# Reading an antibody interface on a phosphopantetheine-binding protein

The starting design was an antibody Fv that sat across helices and loops of a phosphopantetheine-binding protein from Alphaproteobacteria. The target sequence may be just one domain of that protein.

Target: MTELEIELRALIIEVLNLEDLTEDEIGVEDDLFSDDGIALDSIDALELGVAVQKKYGVKLEPKDEKLQKYFQNIRLLAELIEMRR

Starting design: VH: QVQLVQSGAEVKKPGASVKVSCKAFGYTFSKYILHWVRQAPGQGLEWVGWIYFKIDEINYAQKFQGRVTMTRDTSISTAYMELSRLRSDDTAVYYCARASRRTRAMVIWGQGTMVTVSS VL: DIQMTQSPSSVSASVGDRVTIACRASESISKRLNWYQQRPGKAPQLLIYAASSLQSGVPSRFSGSGSGTDFTLTINSLQPEDFATYYCQQTWGLTTTFGGGTKLEIK

In silico complex, binder last:
Amino acid sequence: MTELEIELRALIIEVLNLEDLTEDEIGVEDDLFSDDGIALDSIDALELGVAVQKKYGVKLEPKDEKLQKYFQNIRLLAELIEMRR
Amino acid sequence: QVQLVQSGAEVKKPGASVKVSCKAFGYTFSKYILHWVRQAPGQGLEWVGWIYFKIDEINYAQKFQGRVTMTRDTSISTAYMELSRLRSDDTAVYYCARASRRTRAMVIWGQGTMVTVSS
Amino acid sequence: DIQMTQSPSSVSASVGDRVTIACRASESISKRLNWYQQRPGKAPQLLIYAASSLQSGVPSRFSGSGSGTDFTLTINSLQPEDFATYYCQQTWGLTTTFGGGTKLEIK
């Protein structure tokens, strides 16, 4: 698990106010949107995208369908950030 | 006491614009999604759009894209919805409603603003 | 946009009856469905969120169930104040959609 992945895990909990989760409960390959998992919605994805852009100085097109796959889990989101910074 | 208070009834002619205000009391206005929902006489609820002040994001229903503008003045805790190029089928009660952050449910509703469009 | 279909459009019932109202989504919305009650001339009021969770202050005779595309609102032992119009709402996507409504009338 990379330093970026650790940071993203903490960011997700803080920004989306996931008070019922600890960082250890979120795997980097866990599906963030699965009903059986964290169960984020499309507005959560948008809010997370804004937070990522601000924190890492990267440009994301929040409604770009091609980018949606990168928000599926922390590992994919970290890969997107590395490509764009 | 958390509440939303809307501007008064409007009568407009086709082709005009209307701007409805929604003033928030008793909570931090900028932290919540605010929806606009309308209801024509005798008809069901129709979502117009939302504005999320925390991230400066706006989404409109496709039907209203290009005719609706949602704005805010945070200094007076007031949101606005402006609908342009009015036509008679825009006659409706327009509500603002605050969404709960976790459930996205519209828990707090304004009293509604009747907008009548007639020649 | 996700379409929400409610059935029936109206129902007649008596005080004490059990009534079930259905809502179907055009695609899976998980449990991202809310139910509202609206009395004539009034703004809607939230009854159920997340398909089955009761909003604070709502009587326990109201219940919701379902996931995916098929959802149900049930009212047990109808009271005079329950005669109103009911709407479902999906909150899955960036946009939201209401069902067409179900008017519950006194028989």
């Amino acid at each position: 698990m990379t330093e970026l992945e650790i940071e993203l895990r903490a960011l997700i909990i803080e920004v989306l106010n996931l008070e019922d989760l600890t960082e250890d409960e979120i795997g980097v390959e866990d599906d963030l949107f699965s009903d059986d998992g964290i169960a984020l919605d499309s507005i959560d994805a948008l809010e997370l995208g804004v937070a990522v852009q601000k924190k890492y100085g990267v440009k994301l097109e929040p409604k770009d369908e091609k980018l949606q796959k990168y928000f599926q889990n922390i590992r994919l989101l970290a890969e997107l950030i590395e490509m764009r910074r | 006491q958390v509440q939303l208070v809307q501007s008064g009834a409007e009568v407009k002619k086709p082709g005009a614009s209307v701007k409805v205000s929604c003033k928030a009391f008793g909570y931090t206005f900028s932290k919540y999604i605010l929806h606009w929902v309308r209801q024509a006489p005798g008809q069901g609820l129709e979502w117009v759009g939302w504005i999320y002040f925390k991230i400066d994001e706006i989404n409109y229903a496709q039907k209203f894209q290009g005719r609706v503008t949602m704005t805010r003045d945070t200094s007076i805790s007031t949101a606005y919805m402006e609908l342009s190029r009015l036509r008679s089928d825009d006659t409706a009660v327009y509500y603002c409603a605050r969404a709960s952050r976790r459930t996205r449910a519209m828990v707090i509703w304004g009293q509604g603003t009747m907008v009548t469009v007639s020649s | 946009d996700i379409q929400m279909t409610q059935s029936p459009s109206s129902v007649s019932a008596s005080v004490g009856d059990r009534v079930t109202i259905a809502c179907r989504a055009s695609e899976s919305i998980s449990k991202r469905l809310n139910w509202y009650q609206q009395r004539p001339g009034k703004a809607p009021q939230l009854l159920i969120y997340a398909a089955s969770s009761l909003q604070s202050g709502v009587p326990s005779r109201f219940s919701g169930s379902g996931s995916g595309t098929d959802f149900t609102l049930t009212i047990n032992s109808l009271q005079p104040e329950d005669f109103a119009t009911y709407y479902c709402q999906q909150t899955w996507g960036l946009t939201t959609t209401f069902g067409g409504g179900t008017k519950l009338e006194i028989k």

Nothing here rests on a binding measurement; all structures and effects are predicted. Residues are numbered sequentially along each chain, without an antibody numbering scheme.

The Fv covered a patch of mixed hydrophobic and acidic character. Heavy-chain Ile33, Trp50 and Tyr52 gathered around target Ile43, while heavy-chain Ile55 lay against target Leu46 and Val50. Heavy-chain Lys54 and Arg101 paired with target Glu47, and heavy-chain Arg104 with target Asp41 and Asp44. The light chain mainly met the stretch from target Asp35 to Ile43. Each design below was made from the best one up to that point, called the template.

## Heavy-chain Y52K with light-chain S30D, T91K and G93N

Heavy-chain Tyr52 rested on target Ile43 and hydrogen-bonded to target Glu47. Light-chain Ser30 hydrogen-bonded to target Asp35, while light-chain Thr91 and Gly93 only grazed the target. With all four mutations, the complex was predicted to be far less stable.

No reliable pose emerged. An aspartate facing target Asp35 could be repelled, and lysine lacks the tyrosine's flat packing surface, but the causes could not be separated.

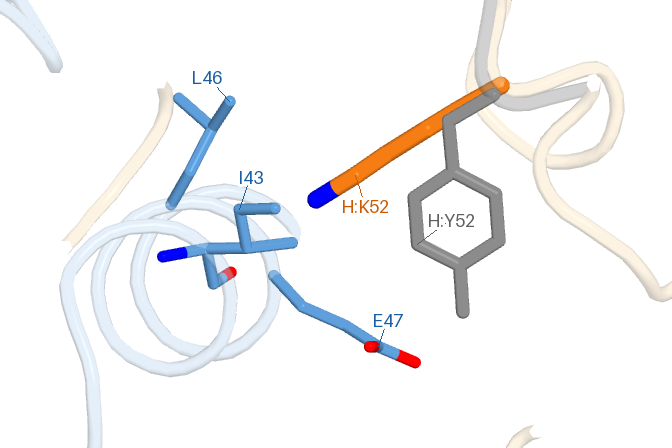
Heavy-chain Y52K, overlaid on the earlier pose near target Ile43, Leu46 and Glu47, with the old side chain gray, the new one orange and target residues blue. Only one of the repeated predictions is pictured each time, with dashes for its possible hydrogen bonds; the discussion ignores those that don't recur across predictions.

## Heavy-chain R104I

Heavy-chain Arg104 bridged target Asp41 and Asp44 while leaning on Ile43 between them. The predicted consequence of R104I was much worse binding.

The Fv could no longer be placed with confidence. Isoleucine offers hydrophobic surface but nothing to the two carboxylates, so the lost salt bridges were the likely cause.

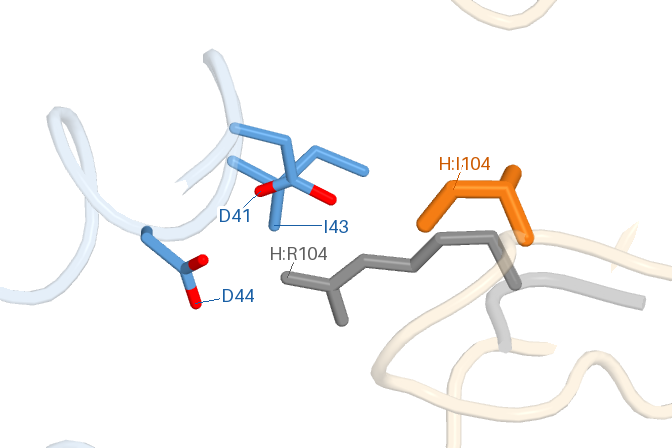
Heavy-chain R104I beside target Asp41, Ile43 and Asp44.

## Heavy-chain R102G and R104F with light-chain S30D and L94F

Heavy-chain Arg102 brushed target Asp20, heavy-chain Arg104 held its two aspartates, light-chain Ser30 bonded to target Asp35, and light-chain Leu94 touched target Ser42, Ile43 and Lys63. With these four replaced, the modelled association seemed to deteriorate sharply.

There was no trustworthy pose to inspect. Removing two arginines and adding an aspartate probably made a poor match for an acidic surface.

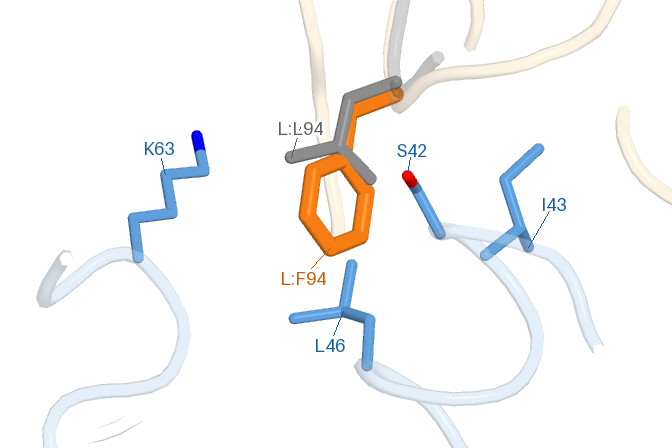
Light-chain L94F, overlaid on the earlier pose near target Ser42, Ile43, Leu46 and Lys63.

## Light-chain W92L

Light-chain Trp92 hydrogen-bonded to target Ser42 through its own backbone. The Fv with W92L was expected to bind more avidly than the template, and took its place.

The leucine only skimmed target Asp41 and Ser42, but heavy-chain Arg101 gained packing against target Asn17, and light-chain Arg32 against target Asp41. Removing the large indole may have let the loops settle closer.

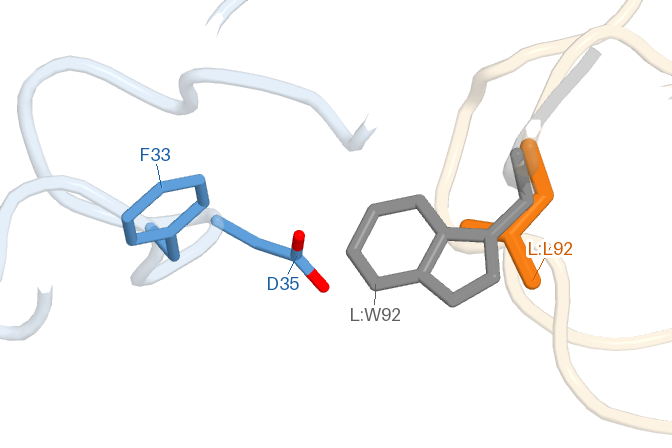
Light-chain W92L with target Phe33 and Asp35.

## Heavy-chain M106L

Heavy-chain Met106, in CDR-H3, had no lasting contact with the target. Where M106L was made, predicted affinity climbed, and the mutation was carried forward.

The leucine made no persistent contact either, so the interface did not explain the gain. An effect on the shape of the loop is one possibility.

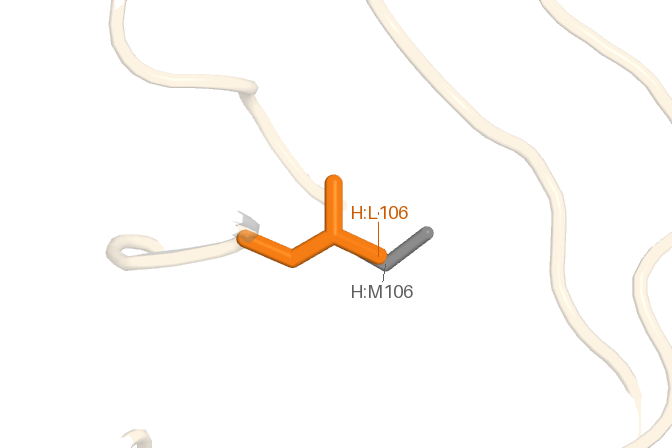
Heavy-chain M106L, with no target residue near enough to draw.

## Heavy-chain R104I on the updated template

Heavy-chain Arg104 still spanned target Asp41, Ile43 and Asp44. Once this template acquired R104I, the computed complex was far less stable.

Again no dependable pose was found. The two new leucines apparently could not make up for losing the arginine's charge pairing.

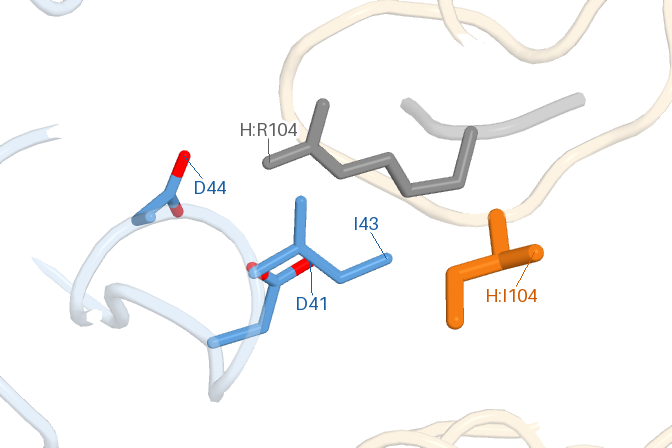
Heavy-chain R104I with target Asp41, Ile43 and Asp44.

## Light-chain R32S

Light-chain Arg32 now formed a salt bridge with target Asp35, hydrogen-bonded to the backbone of target Ala39 and Leu40, and lay against target Asp41. For R32S, the prediction was that binding worsened.

Serine kept none of these contacts, and heavy-chain Arg102 also came off target Leu18. The short, neutral side chain presumably could not reach across to the acidic loop.

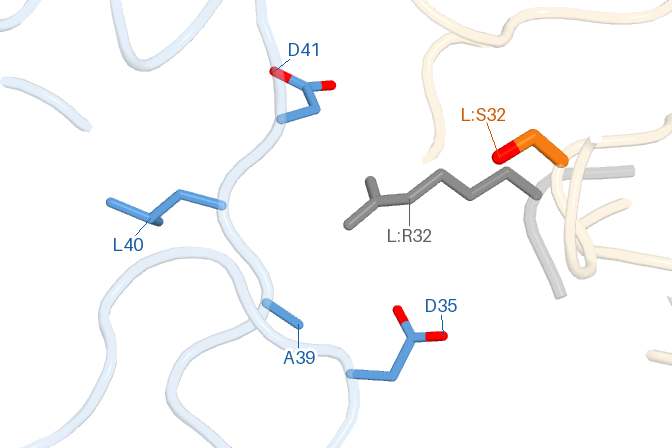
Light-chain R32S near target Asp35, Ala39, Leu40 and Asp41.

## Heavy-chain I55T

Heavy-chain Ile55, in CDR-H2, sat on the target helix at Leu46, Glu47 and Val50. With I55T, the predicted association seemed to deteriorate severely.

The pose became uncertain. Threonine keeps the branching but is smaller and polar, so it probably covered this hydrophobic patch poorly.

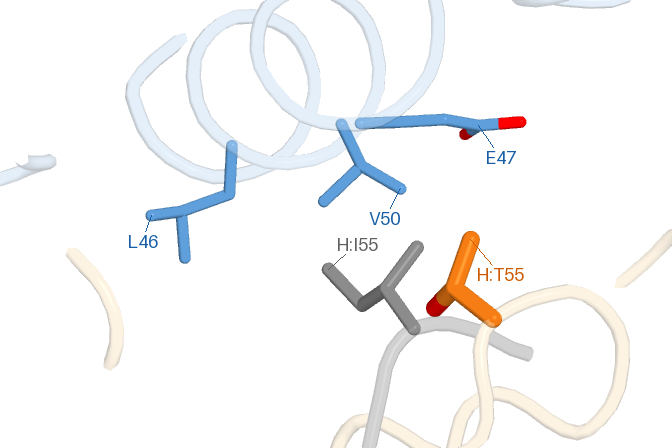
Heavy-chain I55T beside target Leu46, Glu47 and Val50.

## Heavy-chain K31D and T103S with light-chain S53K and L92Q

Of the four residues replaced, only light-chain Leu92 met the target, glancing off its Asp41 and Ser42. The Fv with these mutations was expected to bind more avidly than the template, and all four were kept.

Light-chain Gln92 made the same faint contacts, the other three still had no steady ones, and heavy-chain Tyr52 lost its packing on target Ile43. The contacts did not account for the gain, and no single mutation can be credited.

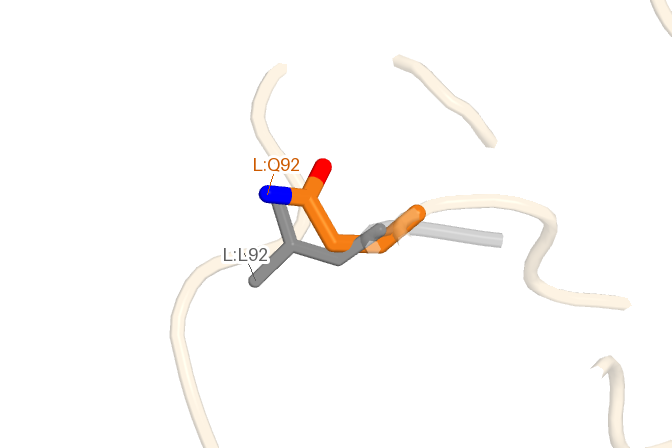
Light-chain L92Q, with no target residue within drawing range.

## Heavy-chain K54F, R101H and R102Y with light-chain R32Y

Heavy-chain Lys54 and Arg101 both paired with target Glu47, the arginine also bonding to the backbone of target Val15. Heavy-chain Arg102 by now engaged target Leu16, Leu18 and Asp44, and light-chain Arg32 held the target's Asp35 loop. Where all four became aromatic, modelled affinity fell steeply.

The pose shifted. Heavy-chain Phe54 moved onto target Val50, Gln53 and Lys54, heavy-chain His101 hydrogen-bonded to target Glu47, and heavy-chain Tyr102 met target Asn17, while light-chain Tyr32 made only marginal contact. Heavy-chain Ile33 left target Ile43. The new contacts apparently did not repay the lost salt bridges.

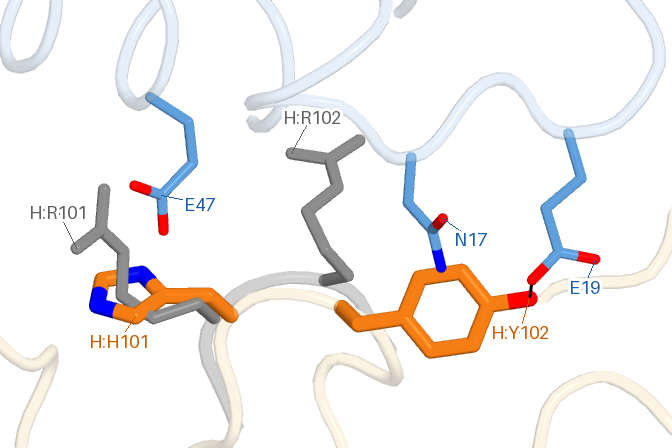
Heavy-chain R102Y and R101H near target Asn17, Glu19 and Glu47, with the old binder overlaid on the new pose.

## Heavy-chain E57Y and S100A with light-chain R32K and Q92L

Heavy-chain Glu57 touched target Leu46, and heavy-chain Ser100 had no regular partner. Light-chain Arg32 gripped the target's Asp35 loop, and light-chain Gln92 grazed target Asp41 and Ser42. Given these four mutations, the complex was predicted to be less stable.

Heavy-chain Tyr57 kept the contact with target Leu46, while heavy-chain Ala100 and light-chain Leu92 had no steady contacts. Light-chain Lys32 merely brushed target Ala39 and Asp41. Charge alone may not replace the guanidinium's hydrogen bonds, though that change was not isolated.

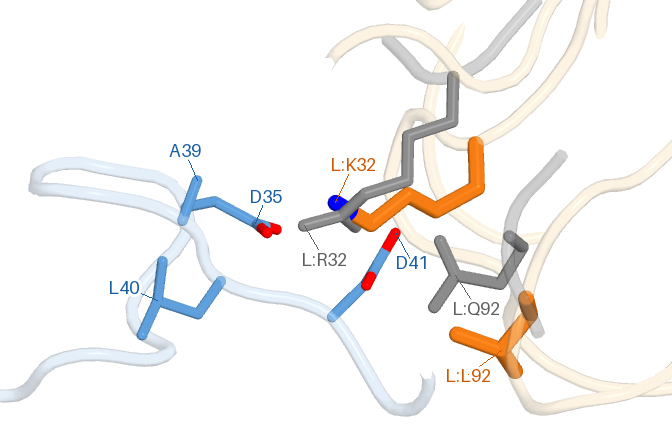
Light-chain R32K and Q92L with target Asp35, Ala39, Leu40 and Asp41.

## Heavy-chain I55Y, R101H, R102I and R104H

Heavy-chain Ile55 covered target Leu46, Glu47 and Val50, and the three CDR-H3 arginines between them paired with target Asp41, Asp44 and Glu47. The computed consequence of replacing all four was far worse binding.

No convincing pose remained. Histidine is mostly uncharged at neutral pH, so the loop had probably lost most of its attraction to those carboxylates.

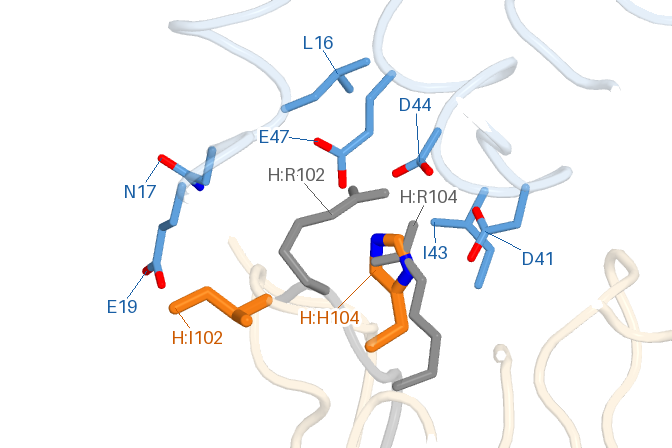
Heavy-chain R104H and R102I among target residues including Leu16, Asp41, Ile43 and Asp44.

## Light-chain G93L

Light-chain Gly93 lay just within reach of target Ser42 and Ile43. With G93L, the modelled association seemed to deteriorate.

The leucine found no stable partner on the target. Glycine may permit a CDR-L3 conformation that larger residues disfavor, although the contacts alone did not settle this.

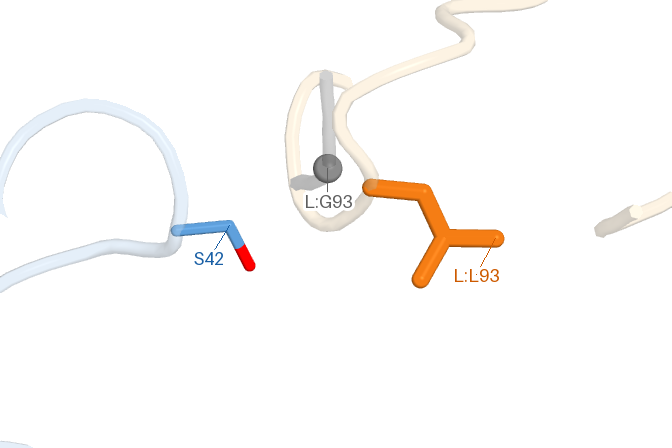
Light-chain G93L next to target Ser42.

## Light-chain Q92Y

Light-chain Gln92 made only faint contact with target Asp41 and Ser42. The Fv with Q92Y was expected to bind about as avidly as the template, which stayed unchanged.

The tyrosine had no persistent contact, and light-chain Arg32 switched its salt bridge from target Asp35 to Asp41. This peripheral position seemed to tolerate quite different side chains.

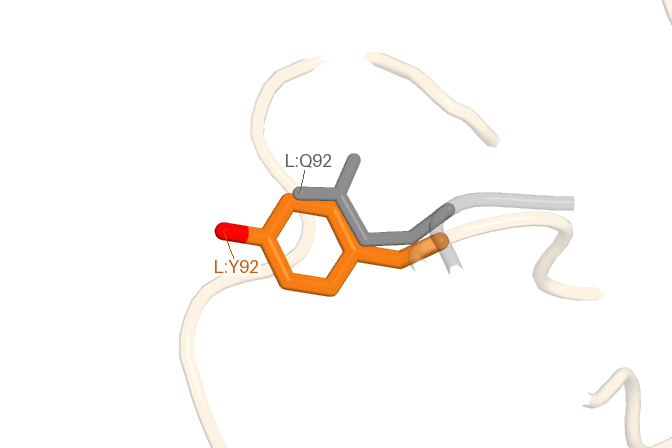
Light-chain Q92Y, with no target residue close enough to show.

## Heavy-chain E57M and R102L with light-chain Q92Y and G93I

Heavy-chain Glu57 rested on target Leu46, heavy-chain Arg102 linked target Leu16, Leu18 and Asp44, and both light-chain residues skimmed target Ser42. Where these mutations were combined, predicted affinity dropped a long way.

Heavy-chain Met57 still met target Leu46, and light-chain Tyr92 and Ile93 grazed target Ser42, but heavy-chain Leu102 disengaged. Heavy-chain Trp50 also lost target Ile43, and light-chain Arg32 its bridge to target Asp35. Replacing the arginine and the glycine may both have contributed.

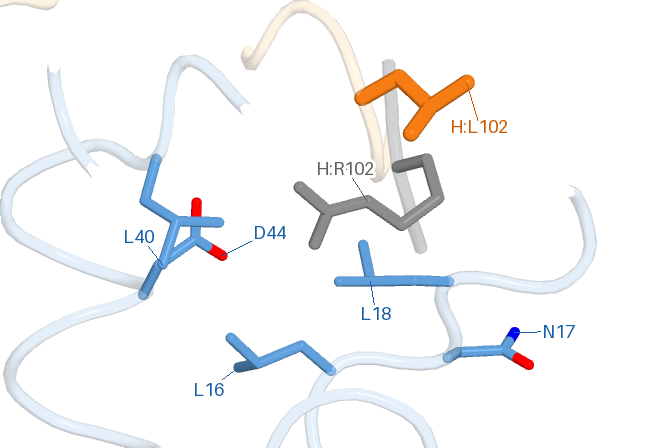
Heavy-chain R102L near target Leu16, Asn17, Leu18, Leu40 and Asp44.

## Heavy-chain I55F

Heavy-chain Ile55 fitted against target Leu46, Glu47 and Val50. On acquiring I55F, the Fv was predicted to form a much less stable complex.

The ring retained target Glu47 and Val50 but missed Leu46. Light-chain Leu94 also lost its contact with target Leu46, and heavy-chain Lys54 its salt bridge to target Glu47. Taken with the threonine result, this suggested a site that selects for shape as well as hydrophobicity.

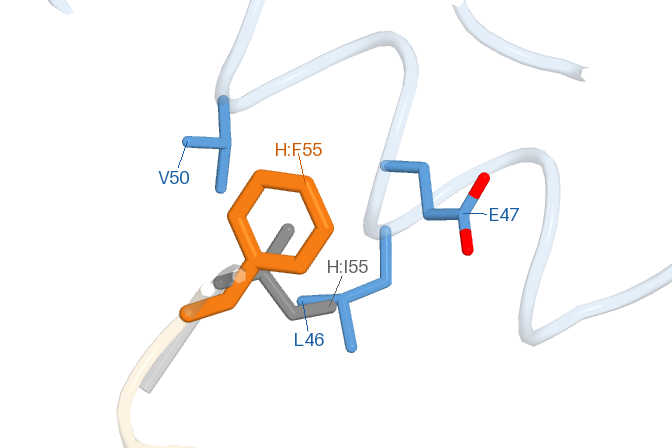
Heavy-chain I55F beside target Leu46, Glu47 and Val50.

## Heavy-chain R102V

Heavy-chain Arg102 hydrogen-bonded to the backbone of target Leu16, lay along target Leu18 and formed a salt bridge with target Asp44. For R102V alone, the predicted result was weaker binding.

Valine held none of these contacts, presumably because it lacks both the reach and the charged tip.

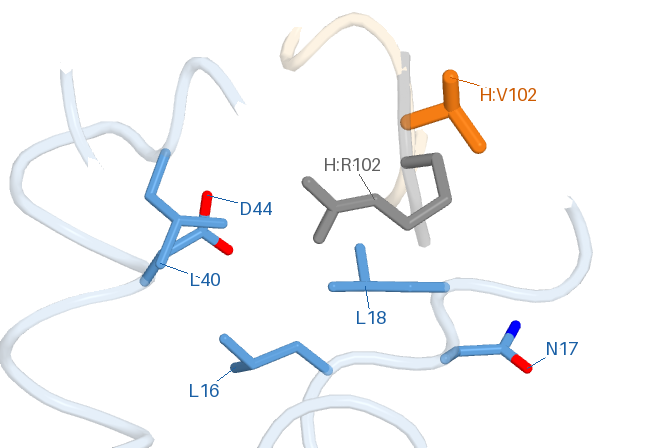
Heavy-chain R102V with target Leu16, Asn17, Leu18, Leu40 and Asp44.

## Heavy-chain Y52W and I55Y with light-chain R32H and L94H

Heavy-chain Tyr52 bonded to target Glu47, beside the patch under heavy-chain Ile55. Light-chain Arg32 held the target's Asp35 loop, and light-chain Leu94 covered target Ser42, Ile43 and Leu46. With these four mutations, the computed association seemed to deteriorate greatly.

Contacts remained plentiful. Heavy-chain Trp52 and Tyr55 both lay on the target helix, and light-chain Gln92, Gly93 and His94 gained hydrogen bonds to target Ser42. However, light-chain His32 made no salt bridge to target Asp35, heavy-chain Lys54 lost its bridge to target Glu47, and light-chain His94 no longer covered target Ile43 or Leu46. Those losses probably outweighed the added hydrogen bonds.

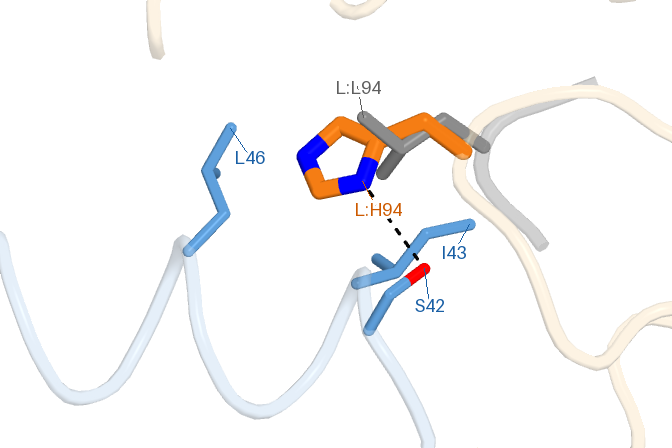
Light-chain L94H beside target Ser42, Ile43 and Leu46.

## Heavy-chain K31D, T103S and M106L with light-chain S53K and W92Q

The best design overall carried these five mutations, with light-chain position 92 reaching glutamine by way of leucine.

Final design: VH: QVQLVQSGAEVKKPGASVKVSCKAFGYTFSDYILHWVRQAPGQGLEWVGWIYFKIDEINYAQKFQGRVTMTRDTSISTAYMELSRLRSDDTAVYYCARASRRSRALVIWGQGTMVTVSS VL: DIQMTQSPSSVSASVGDRVTIACRASESISKRLNWYQQRPGKAPQLLIYAASKLQSGVPSRFSGSGSGTDFTLTINSLQPEDFATYYCQQTQGLTTTFGGGTKLEIK

It was predicted to bind far better than the start, with moderate confidence in the modelled interface. All five changed residues touched the target faintly at most, so their benefit was probably indirect.

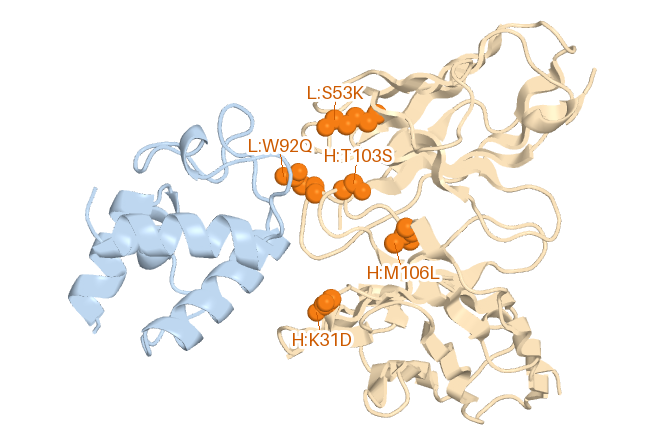
The whole final complex, with the target pale blue, the binder pale orange and side chains that differ from the start as orange spheres.

## What this target wants from a binder

The predictions favored long, positively charged side chains facing the target's carboxylates: heavy-chain Arg104 for Asp41 and Asp44, heavy-chain Arg102 for Asp44, and light-chain Arg32 for Asp35. The last two also hydrogen-bonded to target backbone, and single mutations supported all three. Heavy-chain Lys54 and Arg101 served target Glu47 in the same way, but were only changed in combination.

On the hydrophobic patch, the predictions favored a medium-sized aliphatic residue, isoleucine, at heavy-chain position 55 against target Leu46 and Val50. Heavy-chain Ile33 and Trp50 and light-chain Leu94 surrounded target Ile43, while heavy-chain Tyr52 and light-chain Ser30 offered hydroxyls to target Glu47 and Asp35 respectively, though none of these five was varied alone.

The predictions argued against trading the interface arginines for short or neutral residues, putting a polar or aromatic side chain at heavy-chain position 55, or adding bulk at light-chain Gly93. They favored keeping the charged and hydrophobic contacts intact and varying positions beside them, such as light-chain 92 and heavy-chain 106.